# Design review: a nanobody against a Streptomyces TetR-like protein

The target is a TetR-like C-terminal domain-containing protein from Streptomyces.

Target sequence: MFGNKAGLLSSLYEEAVRLFVARLAAIHPTDNPANDVIRLGLAYRDYAVANPYLYAVLFSDRTVRCRSESDRPREVVEAYRPLVDAVRRGQRAGQFSSASAPEVIALSVWGTAHGLVSLVLSGNEPSELAVADCYERTLRALVAGWREEGRVPAFVDVT

Starting nanobody, numbered sequentially along the chain: QVQLVESGGGLVQAGGSLRLSCAASGSIGIIDLMGWYRQAPGKQRDFLAVINSDGATYYADSVKGRFTISRDNAKNTAYLQMNSLKVEDTAVYYCAAIEEYDPDKDYWGQGTQVTVSS

Predicted structure:
């Protein structure tokens, strides 16, 4: 919806959000919630690689005002919800530790995906290592780590 | 103050092509974004395409593959090549632009009519 006050940045932001939410919502739940988390992470990368300009707009300091003036103040939550829901289903299925809130686990997945994708799109990948070669493995290692939360020996406290 | 002037609109038969131009004048700095919208009578204004100063583009799904945006930075001019035109592409087409230093201030052209006949 573009009214007479809509500008180029707000139009781009709204398109970026719409496509982002739609891409993640297309990842339908299965009987393997842990795998659903990985599928959501792959969809995240696919969105960013296919739409690098829109991806940049989502996280640009220049669109901060667009986010605060949106008539849809829950757009970030809506994009995040399928991931939180998949984690919650995984906790019920014993695939993730229940010691942490599902939002915490989901945030770690999102932050990792965002960081790796951002390195690719900014051209800041190490020259001898491509994110494309490790992206899925990194997400799978993260999921495995959250499965084992509370079973890992405590770190030694140092003074 | 930036002024935008669209040109190239007109009457065209379905299946035909038109090329719109948007010449910007009065900019003190770099024009970061230039883009196109359209509005049919009684309809909402639709975003179509945008291009930044480095040549990166985005297209709305409704025109992807049929429309191509480009720009000539030396002339501060954006172009919209419209191919395979359909009757539903009939609208007033508007150019918009943003200067790099003030992204909250959009500039708009007066619009140019495109009419596609069957």

The structures and outcomes here come from computational prediction, and no binding has been measured.

## 1. T57→L, P103→D and D106→E

Basically, combining T57→L, P103→D and D106→E pushes predicted binding upward. In CDR3, P103 only grazes target L9 and R62, whereas D103 rests against L9 and forms a salt bridge with R62. E106 keeps the hydrogen bond to the target L8 backbone and adds packing there, while L57 in CDR2 brushes target Y53. Binder N52 and I98 lose their contacts with target Y53 and L9, respectively. The salt bridge plausibly contributes, though its effect is not isolated. This candidate becomes the running best.

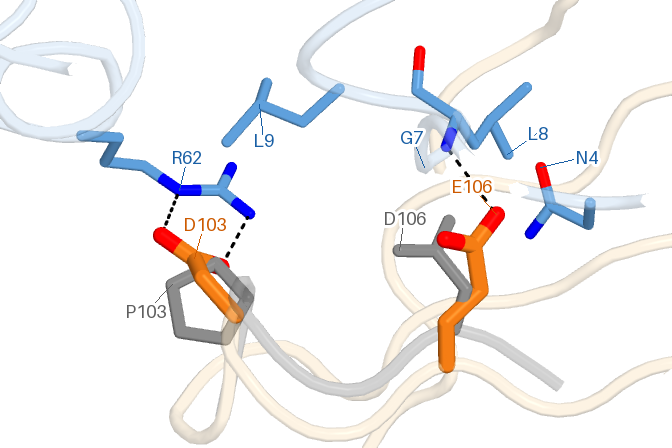
D106→E and P103→D near target G7, L8, L9 and R62, with old side chains gray, new ones orange and target residues blue. Dashes in these pictures mark polar contacts in a single prediction; the text counts only contacts that most of the models share.

## 2. Y58→N and D104→N

The variant with Y58→N and D104→N is predicted to lose much of its affinity. In the running best, Y58 of CDR2 lies against target L12, E15, L19 and L54 and hydrogen-bonds to E15, while binder D104 pairs with target R65. Asparagine offers neither the ring nor the charge, so either loss could matter, but the candidate cannot be placed reliably on the target. Neither substitution is kept.

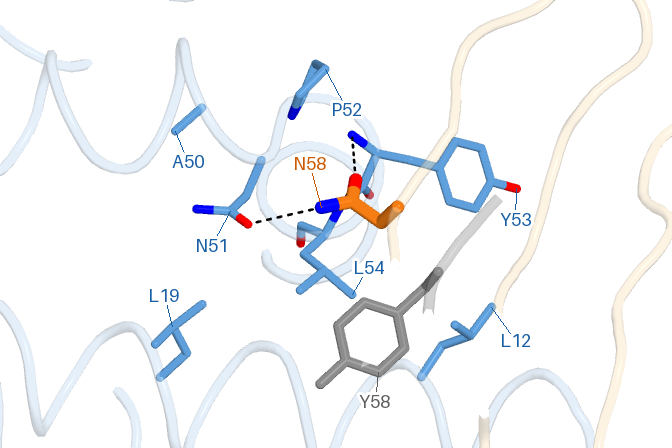
Y58→N beside target L12, L19, Y53 and L54.

## 3. G35→Y and Y58→H

Assuming the binder acquires G35→Y and Y58→H, the complex is expected to be less stable. Of the old tyrosine's partners, H58 retains only target L54. Y35 in CDR1 meets target L8, which glycine hardly reaches, and hydrogen-bonds to its backbone. However, framework Y37 loses its hydrogen bonds to target G7, L8 and S11. The new ring may disturb Y37, and histidine may be too small for the leucine patch. The running best stands.

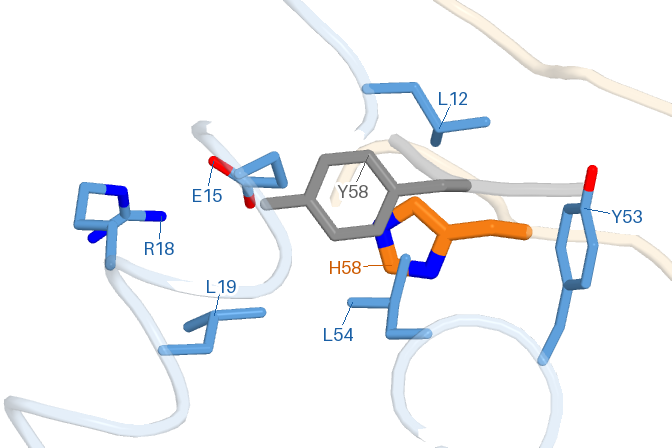
Y58→H among target L12, E15, L19 and L54.

## 4. L33→M, D103→Y and D104→G

Together, L33→M, D103→Y and D104→G push predicted binding sharply downward. They alter a CDR1 leucine that sits against target L8 and remove the acids paired with target R62 and R65. No dependable structure of the complex emerges, so lost charge pairing is only a likely explanation. The candidate is dropped.

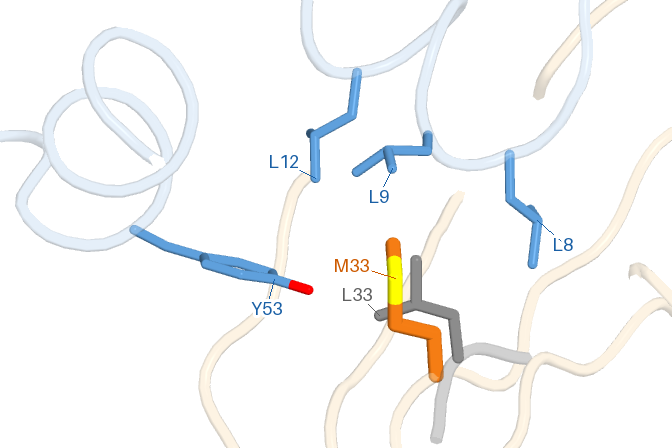
L33→M near target L8, L9, L12 and Y53.

## 5. L57→F and D103→Y

The L57→F and D103→Y variant is expected to lose a great deal of affinity. Binder L57 makes only a glancing contact with target Y53, whereas D103 has a salt bridge to target R62 that tyrosine cannot reproduce. Either ring may also be too bulky, but the new binding geometry is too uncertain to tell. Neither substitution carries forward.

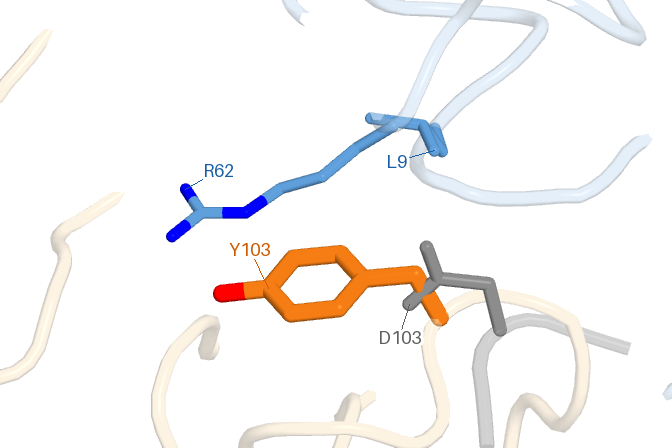
D103→Y beside target L9 and R62.

## 6. K105→V and E106→D

With K105→V and E106→D, the modelled complex is more stable. Neither lysine nor valine at binder position 105 contacts the target consistently. The restored D106 keeps the contact with target G7 and the bond to the L8 backbone, giving up the packing against L8. These contacts do not explain the gain. The candidate becomes the running best.

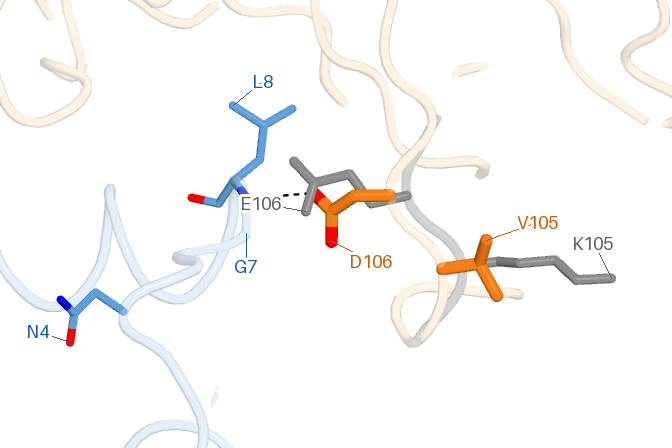
E106→D and K105→V with target N4, G7 and L8.

## 7. N52→D and L57→T

Pairing N52→D with L57→T drives computed binding far downward. Both CDR2 positions meet target Y53 much as before, but binder F47 loses contact with target E15, and binder Y58 with target L12. A charge beside the aromatic ring, or the loss of leucine, may shift how this face of the nanobody sits. Both substitutions are discarded.

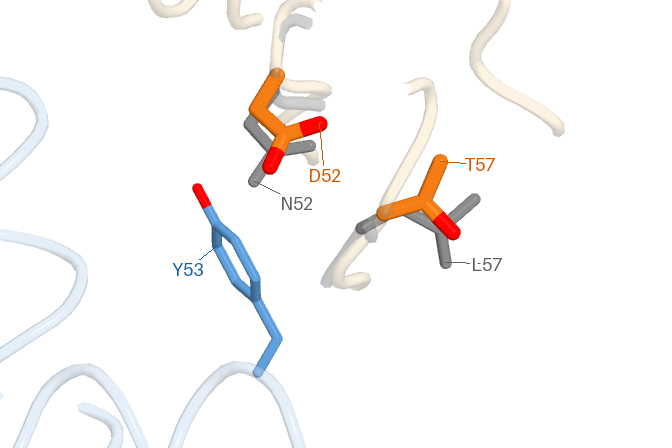
N52→D and L57→T next to target Y53.

## 8. A56→R and I98→L

The variant carrying A56→R and I98→L is predicted to gain affinity. R56 keeps the alanine's contact with target Y53 and reaches far enough to hydrogen-bond to the target P52 backbone. In CDR3, I98 sits against target L8 and L9, whereas L98 only skims them and R62. Meanwhile, binder E99 and E100 gain backbone hydrogen bonds to target R62. The added bonds may outweigh the looser packing, though neither substitution can be credited alone. Both enter the running best.

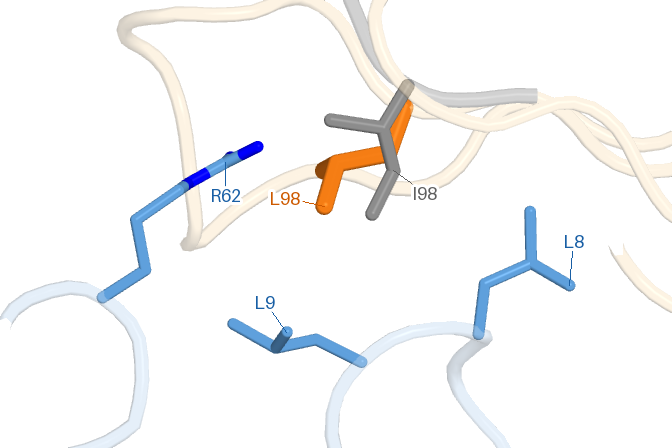
I98→L near target L8, L9 and R62.

## 9. E100→Q and D103→S

Assuming the binder takes on E100→Q and D103→S, the complex is predicted to be about as stable as before. Q100 keeps the backbone hydrogen bond to target R62, which needs no side-chain charge. S103 trades the salt bridge for a backbone bond to the same arginine, and binder L98 settles against it too. The charge at 103 therefore seems replaceable when other contacts hold R62. The running best is unchanged.

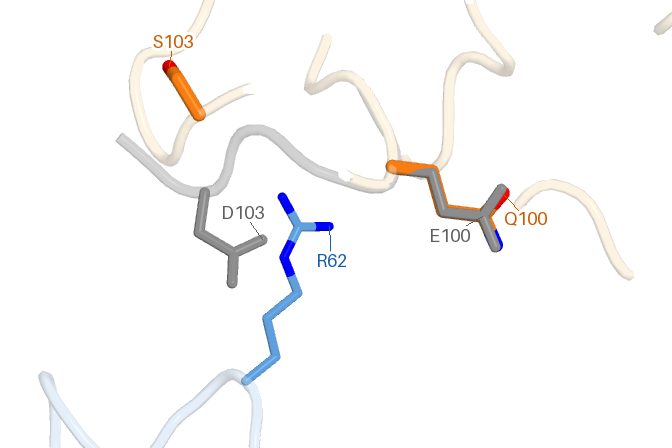
D103→S and E100→Q around target R62, with the old binder laid onto the new pose.

## 10. N52→I and A97→W

Basically, N52→I with A97→W sends predicted binding steeply downward. In the running best, N52 lies against target Y53, and the small A97 just reaches target L8. Tryptophan may not fit at the base of CDR3, and isoleucine removes a polar group from CDR2. Without a trustworthy placement on the target, both ideas remain conjecture. The candidate is set aside.

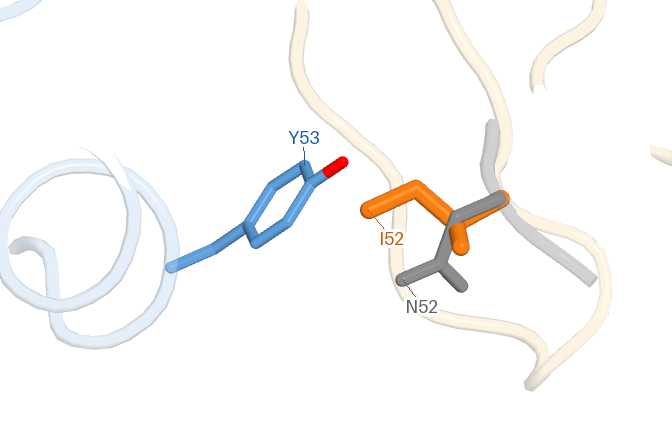
N52→I beside target Y53, with the variant laid onto the earlier design's pose.

## 11. A97→I, D103→E and V105→P

The variant combining A97→I, D103→E and V105→P shows a large computed loss of affinity. Its contacts cannot be read with confidence. Glutamate preserves the charge that pairs with target R62, so that charge alone does not secure the interface. Its longer reach, added bulk at 97 near target L8, or proline's restriction of the backbone could each distort CDR3. None is retained.

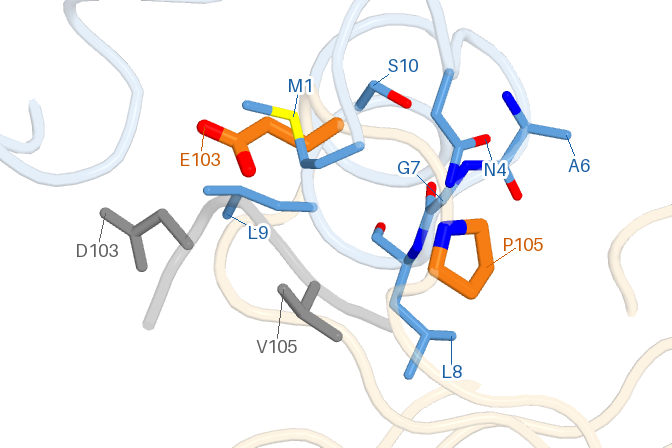
D103→E and V105→P near target M1, G7, L8 and L9, with the variant overlaid on the earlier pose.

## 12. L33→F, G35→S and D103→I

If the binder acquires L33→F, G35→S and D103→I, the complex is expected to be far less stable. Binder L33 normally nestles against target L8 and L9, with G35 close to L8, so larger side chains may crowd that spot. I103 also forfeits the salt bridge to target R62. The prediction settles on no clear arrangement, and the running best stays.

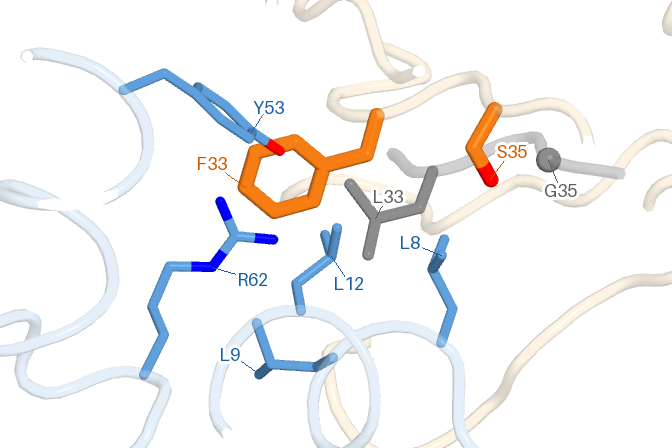
L33→F and G35→S facing target L8, L9, L12 and R62.

## 13. R56→A, L57→T and L98→V

Taken together, R56→A, L57→T and L98→V push modelled binding strongly downward. Binder A56 still meets target Y53 but lacks the bond to the target P52 backbone, and binder E99 loses its backbone bond to target R62. New packing of binder V98 and F47 against target L8 apparently does not compensate. As in candidate 7, T57 accompanies a large loss, although its faint contact with target Y53 offers no reason. The substitutions are not kept.

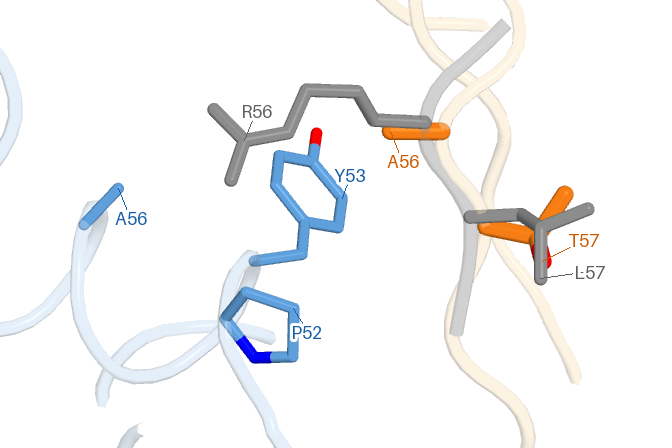
R56→A and L57→T beside the target's P52, Y53 and A56.

## 14. L33→I, L57→F and D106→S

The L33→I, L57→F and D106→S variant is predicted to lose affinity by a wide margin. I33 keeps target L8 but loses L9, while F57 still only brushes target Y53. S106 holds the bond to the target L8 backbone but leaves G7, and binder V50 comes away from L8. Binder D103 switches its salt bridge from target R62 to R65, which D104 no longer pairs with. The cost may come from this combination of thinner packing and rearranged charges. The running best remains.

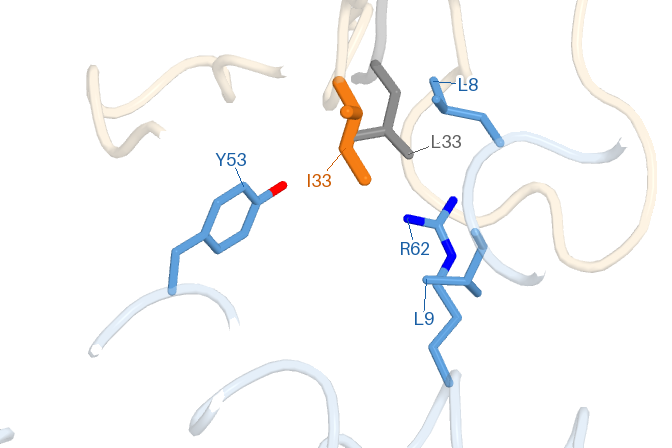
L33→I with target L8, L9, Y53 and R62.

## 15. D32→S and L33→W

Given D32→S and L33→W, the computed complex is much less stable. Serine cannot form the salt bridge that binder D32 makes with target R62, and tryptophan is much larger than the leucine lying against target L8 and L9. Either could disrupt CDR1, but there is no reliable bound structure to distinguish them. Neither is adopted.

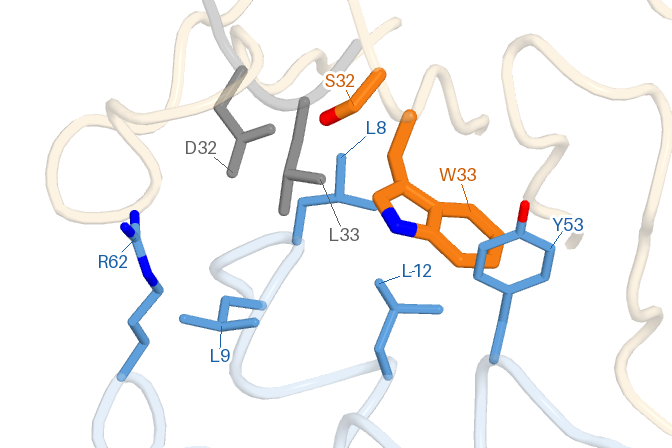
L33→W and D32→S near target L8, L9 and R62.

## 16. A97→I and D104→M

In short, A97→I with D104→M pushes expected binding far downward. Binder D104 touches target M1 and pairs with target R65, a charge interaction that methionine cannot supply. Isoleucine again enlarges position 97 near target L8. Changes at each position have accompanied earlier losses, and with the new contacts unresolved, either could be responsible. The candidate is dropped.

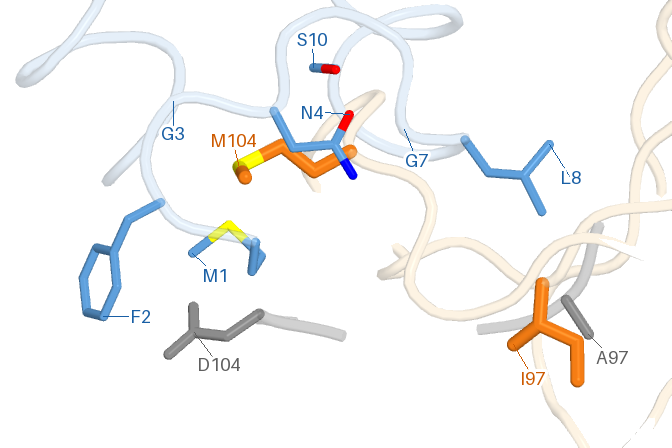
D104→M and A97→I near target M1, F2, G7 and L8, with the variant placed on the earlier pose.

## 17. N52→L, L57→I and Y58→R

The variant with N52→L, L57→I and Y58→R is expected to lose much of its affinity. Binder positions 52 and 57 border target Y53, while Y58 covers target L12, L19 and L54. Arginine could in principle pair with target E15, but it is probably a poor replacement for a ring on those leucines. No convincing binding mode is found, and the running best holds.

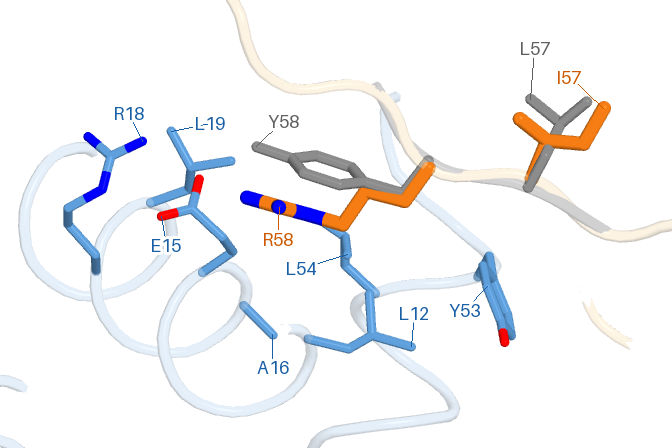
Y58→R and L57→I near target L12, E15, L19, Y53 and L54, with the variant overlaid on the earlier pose.

## The overall best design

Candidate 8 is the overall best, with far better predicted binding than the start and a confidently modelled interface. It carries A56→R, T57→L, I98→L, P103→D and K105→V, with position 106 back at its original aspartate.

Final sequence: QVQLVESGGGLVQAGGSLRLSCAASGSIGIIDLMGWYRQAPGKQRDFLAVINSDGRLYYADSVKGRFTISRDNAKNTAYLQMNSLKVEDTAVYYCAALEEYDDDVDYWGQGTQVTVSS

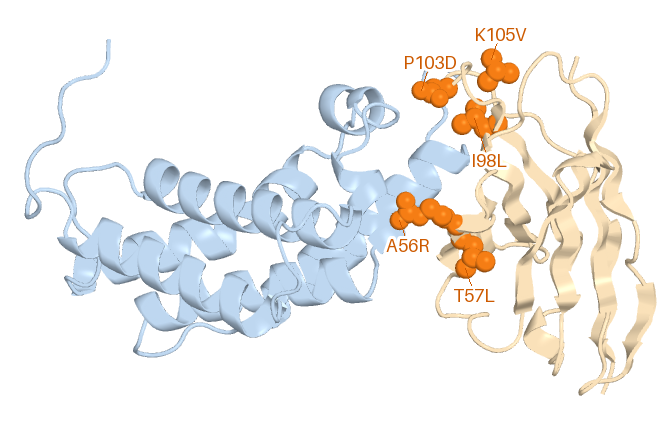
The final complex, with the target pale blue, the binder pale orange and side chains that differ from the start as orange spheres.

## What this target wants from a binder

The predictions favor hydrophobic cover for the target's helical leucines. Binder L33 covers L8 and L9, and binder Y58 spans L12, L19 and L54 while hydrogen-bonding to target E15. Binder Y37, F47 and V50 complete this surface, with Y37 also bonding to the target backbone, although none of the three is varied here.

Around that core, the predictions favor polar partners. Binder D32 and D103 pair with target R62, and binder D104 with target R65. Serine at 103 is tolerated alongside E100→Q. Either aspartate or glutamate at binder 106 bonds to the target L8 backbone, and binder R56 reaches the backbone of target P52. Binder L57, L98 and V105 belong to favorable combinations despite having little or no direct contact.

The predictions argue against replacing binder L33 or Y58, removing the acid at 32 or 104, enlarging A97, returning to threonine at 57, or putting a bulky uncharged residue at 103. Every candidate changes several residues, so these preferences are inferred from combinations and none is established for a single position.